Reshaping a minibinder against a bacterial DUF5615 protein

The target is a bacterial DUF5615 domain-containing protein, and the sequence here may be just one domain of it.

Target sequence: MRILLDEDIPIRFRLHFQKEVNVETVEYRGWKGLKNGALLYAAQEHFDVLVTMDNNIPDQQPLQRFKLSVVILRAPSKRLEDLLKLMPELESILSGLQVGQAVRIYPPE

Starting binder, a helical miniprotein of 66 residues: RRFSPEELAVIEELLDEAEEGDEREAMLAVEHFEAHGDEPPEDPEHRRAVRRLLRRVARRLARRRQ

Structure prediction before any mutation:
């Protein structure tokens, strides 16, 4: 499983994955600043999942045309502590993601 | 290559002490090391960042074991 973290994800988020998965960031890859279509086009050849906070991607992009899944983190803020509350559900859904799927993850009740 | 739990704890301490620019540099160095291990980056600045990270981790670990 190859995971790409979008540039809007706090950079330390990568350190907190509990499962043994390959996680890279958009910045490390040299893709910072790419618009969503260009990012998806580039990422689909190297990654299985894009993790992002951009809620608009499923409405802007024909995800069925891309070879990866998108997970959208719906945290109350961009602070690391708020995103980390979503990590358990994020890791729980990874094995069930289908190509071209978009999944939204919300804070636990 | 994975950092050990002890190494990750040290990395977190170093990141908590870092200013924002240094934090970013260190995280990119962590990402490189986990992806490529001991293989140095081609970019000289990135290479220096990886060496600095590894030296600081080793130094902090040595102090904790005293």
């Amino acid at each position: 499983m190859r995971i790409l973290l979008d540039e809007d994800i706090p950079i330390r988020f990568r350190l907190h994955f509990q499962k043994e998965v390959n996680v890279e960031t958009v910045e490390y890859r040299g893709w910072k600043g790419l618009k969503n279509g260009a990012l998806l086009y580039a990422a689909q050849e190297h990654f299985d999942v894009l993790v992002t906070m951009d809620n608009n991607i499923p409405d802007q992009q024909p995800l069925q045309r891309f070879k990866l899944s998108v997970v959208i983190l719906r945290a109350p803020s961009k602070r690391l502590e708020d995103l980390l509350k979503l990590m358990p559900e994020l890791e729980s859904i990874l094995s069930g993601l289908q190509v071209g799927q978009a999944v939204r993850i919300y804070p636990p009740e | 290559r994975r950092f050990s739990p002890e190494e990750l704890a040290v990395i977190e301490e170093l990141l908590d002490e870092a200013e924002e620019g240094d934090e970013r540099e260190a995280m990119l160095a962590v990402e490189h090391f986990e992806a490529h291990g001991d293989e140095p980056p081609e970019d000289p600045e990135h290479r220096r960042a990886v060496r600095r990270l590894l030296r600081r981790v080793a130094r902090r670990l040595a102090r904790r074991r005293q």

The site on the target spans a helical stretch from Ile11 to His16, a loop, a strand ending at Thr25, and helical Glu27 and Tyr28. Every structure and outcome here is computed, with effects judged from a predicted interface and never measured. Each round makes substitutions in the incumbent, the best binder so far.

Problem: Binder Arg24 forms a salt bridge with target Glu27, and binder Glu34 with target Arg14. What do R24Y and E34K do to predicted binding?

Solution: It falls sharply, and no reliable pose emerges. Tyrosine cannot form a salt bridge and lysine would put a positive charge beside Arg14, so either could be responsible.

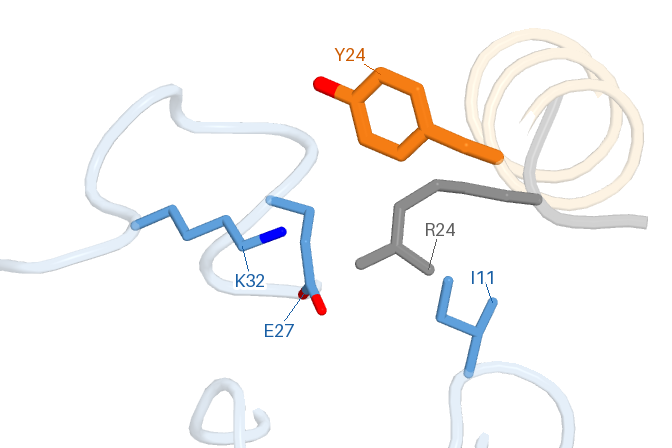
R24Y near target Ile11, Glu27 and Lys32, with the old side chain gray, the new one orange and target residues blue. Dashes in these pictures mark polar contacts in a single prediction; a bond that most other predictions lack is treated as absent in the text.

Problem: Binder Leu28 rests against target Glu27 and Tyr28, while binder Val30 grazes target Arg14 and Leu15. Does the L28A, V30A variant bind more tightly or more loosely?

Solution: More loosely, the prediction says. The alanines only brush target Tyr28 and Arg14, and binder Glu12 loses its salt bridge to target Arg12. Lost packing plausibly outweighs the backbone hydrogen bonds gained elsewhere.

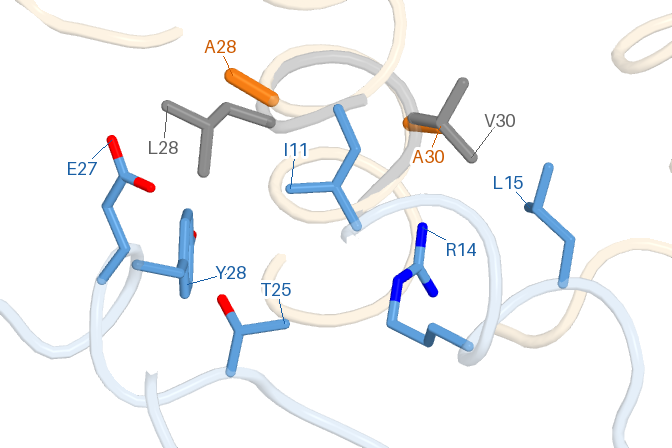
L28A and V30A with target Arg14, Leu15, Glu27 and Tyr28.

Problem: Binder Met27, in the second helix, nestles against target Ile11, Arg12 and Leu15. Does M27Q reduce the hold?

Solution: Yes, the predicted hold is far weaker, and the binder's placement becomes uncertain. Glutamine has a similar reach, but its polar amide probably suits this greasy patch poorly.

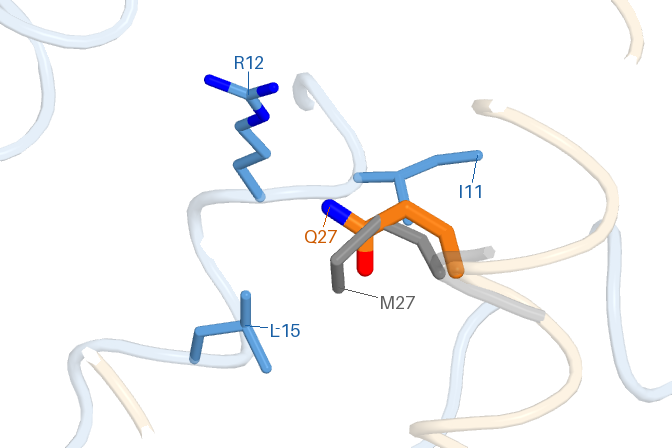
M27Q beside target Ile11, Arg12 and Leu15.

Problem: At the same methionine, does M27N improve binding, or is it a liability?

Solution: It's a serious predicted liability, with no trustworthy pose. Asparagine is both polar and short, so it likely cannot cover target Ile11 and Leu15.

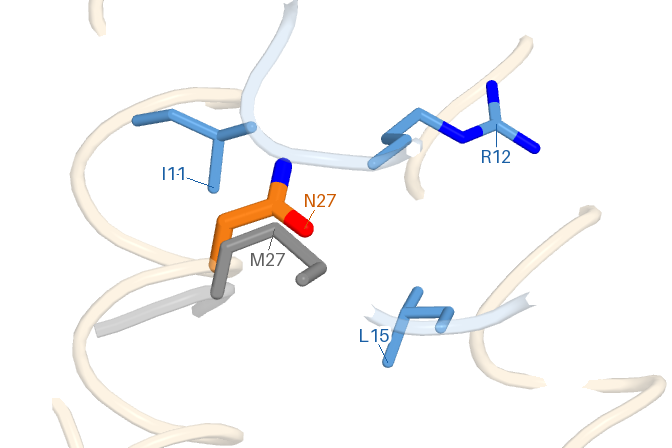
M27N beside target Ile11, Arg12 and Leu15.

Problem: Binder Ala35, late in the second helix, just reaches target Tyr28. What is the impact of A35L?

Solution: Predicted binding strength increases. Leucine settles against target Glu24 and Tyr28, apparently burying surface that alanine leaves open. A35L joins the incumbent.

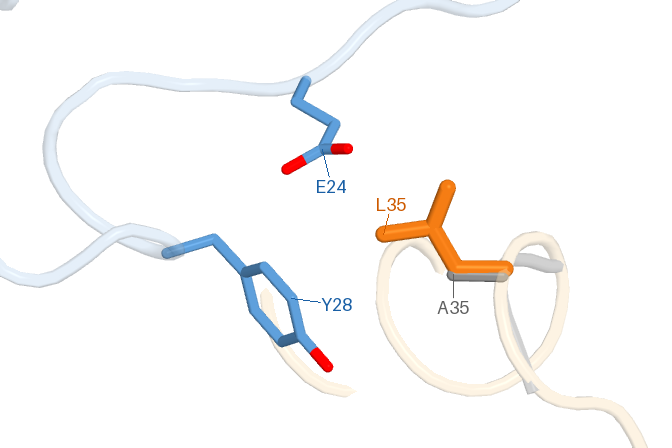
A35L with target Glu24 and Tyr28.

Problem: Binder Glu31 lies against target Arg14, Glu24, Thr25 and Tyr28, and hydrogen-bonds to Thr25's side chain and backbone. Binder Leu35 covers target Glu24 and Tyr28. Do E31F and L35S tighten or loosen binding?

Solution: They loosen it greatly in the model, which finds no convincing arrangement. Phenylalanine cannot make those hydrogen bonds and serine offers little packing, and both losses may matter.

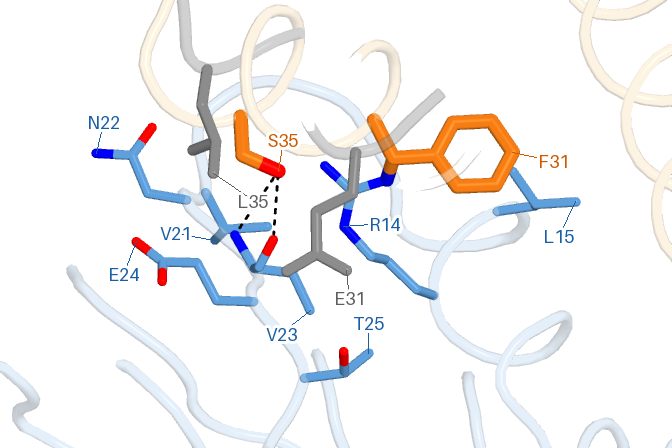
E31F and L35S near target Arg14, Glu24 and Thr25.

Problem: Binder Glu23 lies along target Arg12 and forms a salt bridge with it. Does E23D weaken the hold?

Solution: Yes, the computed hold drops steeply and the pose is unresolved. Aspartate keeps the charge but is one carbon shorter, which suggests that reach matters here.

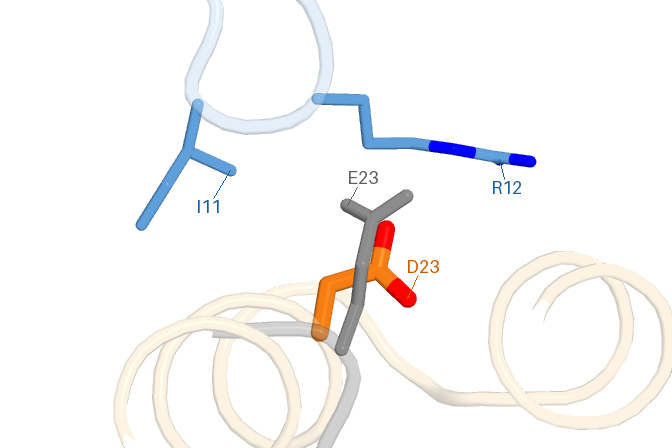
E23D with target Ile11 and Arg12.

Problem: Binder Val30 sits at the fringe of target Arg14 and Leu15. Is V30L a help or a liability?

Solution: It's predicted to be a liability. Leucine still only skims those residues, while binder Glu23 gains packing on target Ile11 and binder Glu31 a salt bridge to target Arg14. These contacts don't explain the decline.

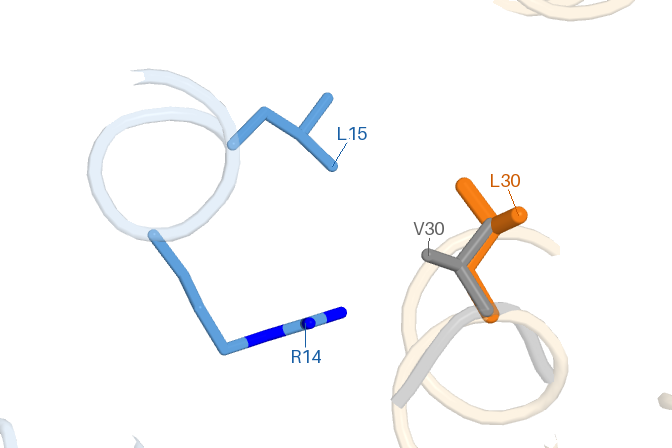
V30L with target Arg14 and Leu15.

Problem: Binder Pro5, in the first helix, and His46, in the third, have no steady contact with the target. How do P5D and H46L affect binding?

Solution: Predicted binding strengthens. Binder Asp5 forms a salt bridge with target Lys19, and binder Leu46 brushes target Tyr28. Binder Arg2 hydrogen-bonds to the backbone of target Val21, though it also nears the like charge of target Arg14, and binder Phe3's backbone bonds to Lys19. Anchoring the binder's N-terminus may be the benefit, but neither substitution is tested alone. Both are carried forward.

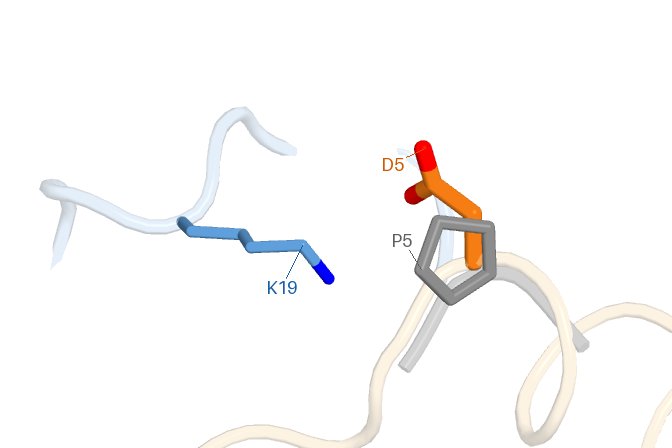
P5D with target Lys19.

Problem: Back at binder Met27, with its contacts to target Ile11, Arg12 and Leu15, is M27W tighter or looser?

Solution: Much looser by prediction, with no dependable pose. Tryptophan is hydrophobic but bulky and rigid. Taken with glutamine and asparagine, this suggests the patch wants a slim, flexible, nonpolar chain.

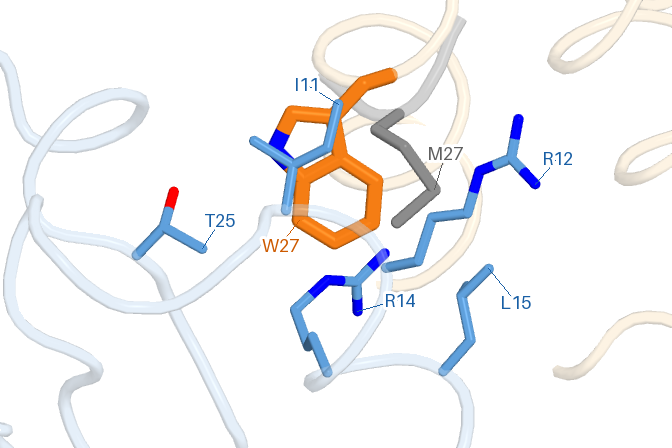
M27W among target Ile11, Arg12, Arg14, Leu15 and Thr25.

Problem: Binder Glu19, in a loop, and Phe33, in the second helix, make no lasting target contact. Do E19D and F33H reduce the hold?

Solution: No, the modelled hold is about the same. Neither new side chain engages the target, which likely explains it. The incumbent stays.

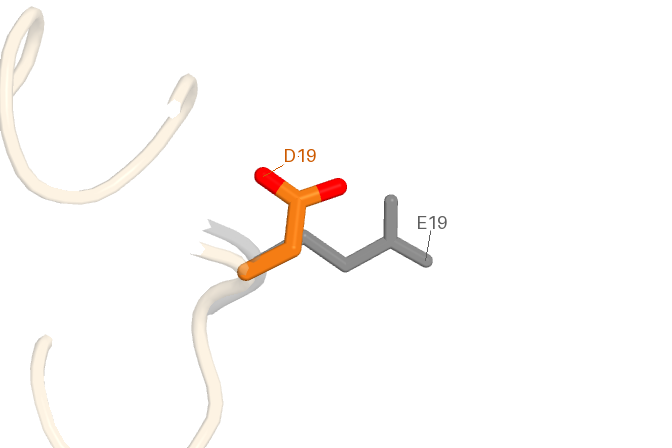
E19D, with no target residue close enough to draw.

Problem: Binder Glu31 hydrogen-bonds to target Thr25, while binder His32 both leans on and hydrogen-bonds to target Tyr28. Are E31M and H32T an improvement or a liability?

Solution: They are a large predicted liability, leaving the docking in doubt. Methionine lacks the carboxylate and threonine the ring. Glu31 again looks important, though it is never changed alone.

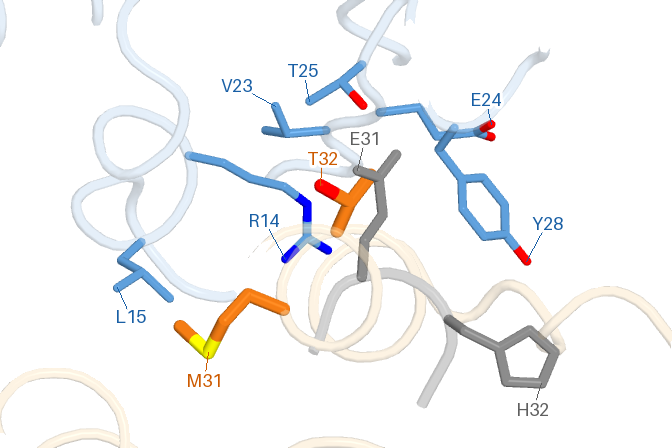
E31M and H32T, laid onto the earlier design's pose, near target Arg14, Thr25 and Tyr28.

Problem: Binder Phe33 has no steady partner on the target. What does F33H do by itself?

Solution: Predicted binding is essentially unaffected, and the substitution is not kept. Histidine also stays clear of the target, so this position seems to contribute little.

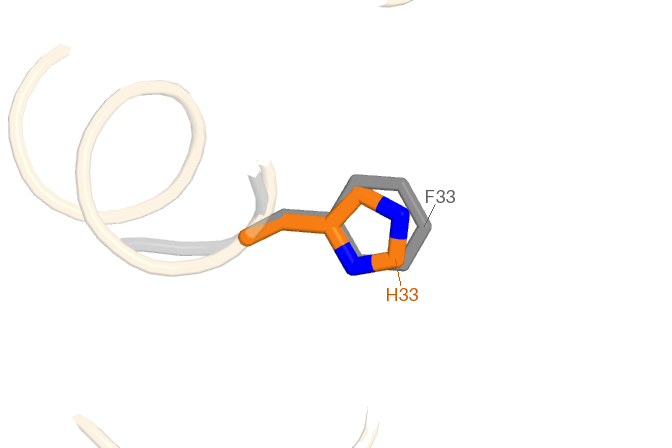
F33H, with no target residue near enough to show.

Problem: Binder His32 packs against and hydrogen-bonds to target Tyr28, which binder Leu46 touches lightly. Do H32Y and L46F make binding tighter or looser?

Solution: The prediction is far looser. Binder Tyr32 keeps the packing but loses the hydrogen bond, and binder Phe46 loses touch with the target. The missing bond may matter, but the pair hides each substitution's share.

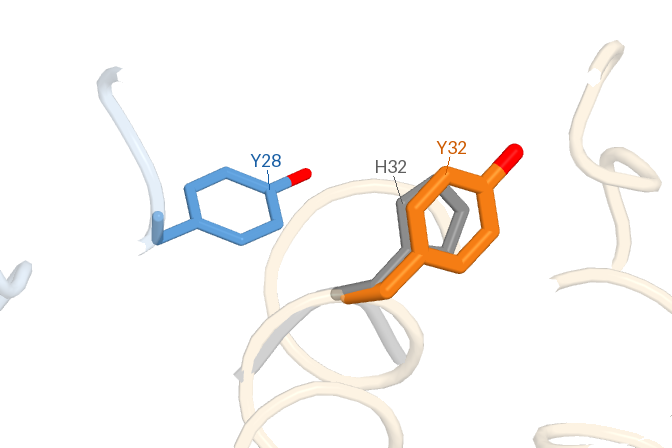
H32Y with target Tyr28.

Problem: Binder Glu23 still pairs with target Arg12. Now that the incumbent carries Asp5 and Leu46, does E23D reduce the hold?

Solution: Yes, the expected hold is again greatly reduced, with no settled pose. The added contacts elsewhere do not appear to compensate for the shorter side chain.

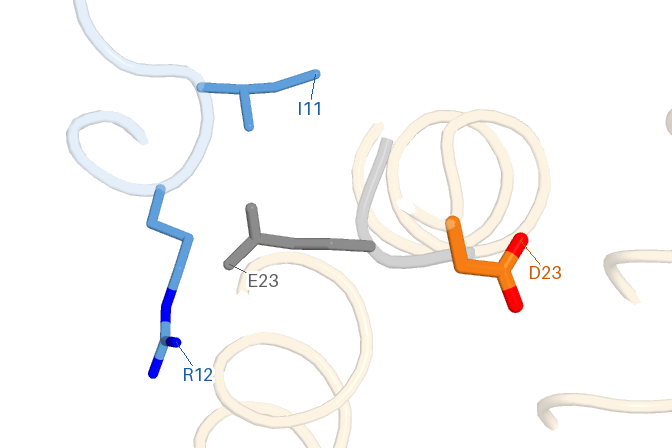
E23D, laid onto the earlier design's pose, with target Ile11 and Arg12.

Problem: Binder Glu12, in the first helix, also forms a salt bridge with target Arg12. Does E12Q help or hurt?

Solution: Neither; it's about neutral in the prediction and is not kept. Glutamine lightly touches target Arg12, Leu15 and His16, and binder Leu15's backbone gains a hydrogen bond to Arg12. The bridge may be dispensable because binder Asp16 and Glu23 still pair with that arginine.

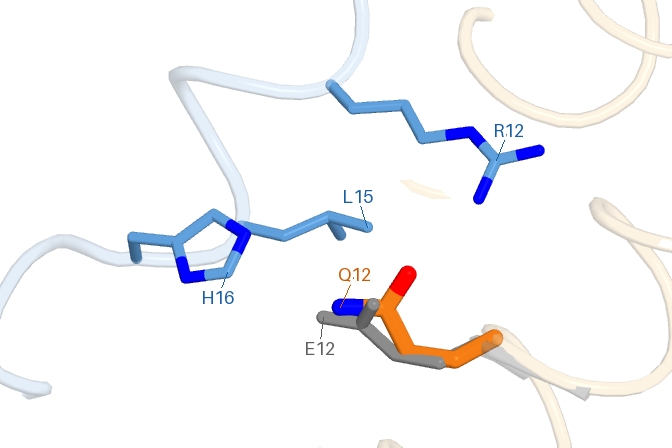
E12Q with target Arg12, Leu15 and His16.

Problem: Binder Phe3 bonds to target Lys19 through its backbone, and binder Glu34 pairs with target Arg14. What is the impact of F3Q and E34Y?

Solution: Computed binding strength drops sharply, and the complex cannot be placed reliably. As in the first round, the acid facing Arg14 is removed, making it a suspect, but each time another substitution comes along.

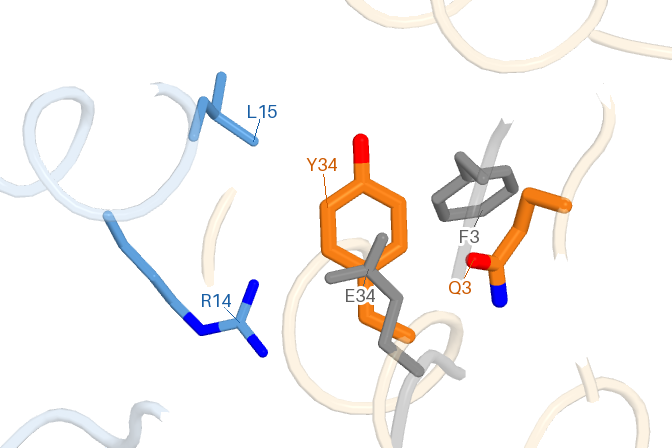
E34Y and F3Q, with target Arg14 and Leu15.

Problem: Binder Leu35 sits against target Glu24 and Tyr28. Does L35I bind more tightly or more loosely?

Solution: Neither; it is predicted to bind about as well. Isoleucine covers the same residues, suggesting that nonpolar bulk matters more here than branching. The incumbent keeps leucine.

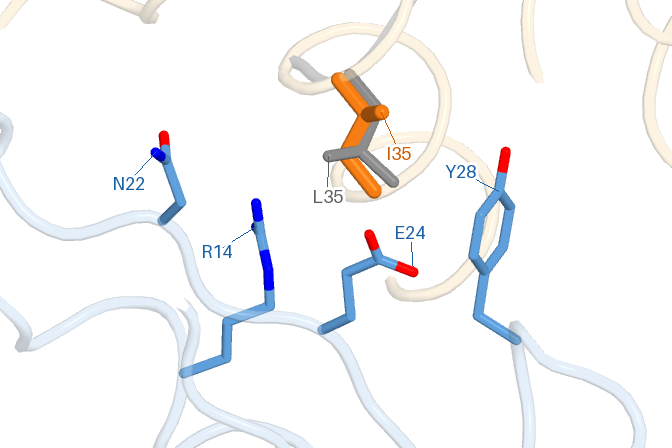
L35I near target Arg14, Asn22, Glu24 and Tyr28.

The best design overall carries P5D, A35L and H46L. Its modelled interface is confident, and it is predicted to bind far better than the starting binder.

Final sequence: RRFSDEELAVIEELLDEAEEGDEREAMLAVEHFELHGDEPPEDPELRRAVRRLLRRVARRLARRRQ

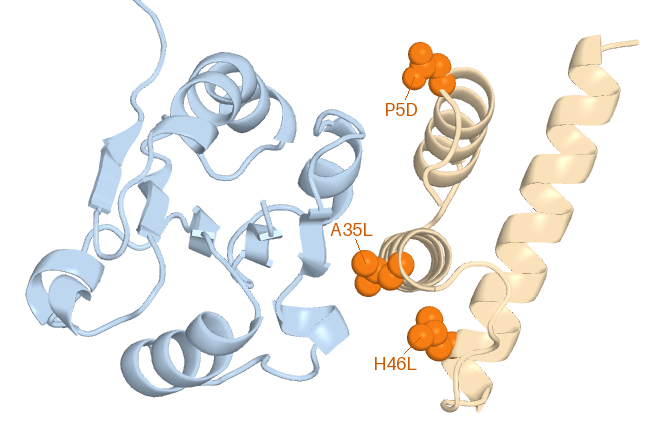
The final complex, with the target pale blue, the binder pale orange and side chains that differ from the start as orange spheres.

So what does this target want? The predictions favor a binder whose second helix carries the interface, with methionine at position 27 against target Ile11 and Leu15, a full-length glutamate at 23 for target Arg12, and leucine or isoleucine at 35 over target Glu24 and Tyr28.

Paired substitutions give less certain support for keeping binder Glu31 at target Thr25, binder Leu28 and His32 at target Tyr28, binder Arg24 at target Glu27, and binder Glu34 at target Arg14. Binder Asp5, which reaches target Lys19, is favored together with Leu46. Binder positions 12, 19 and 33 tolerate the changes tried.

The predictions argue against polar or oversized side chains at binder position 27, a shorter acid at 23, leucine in place of Val30, and stripping the charged and hydrogen-bonding groups from the second helix's binding face.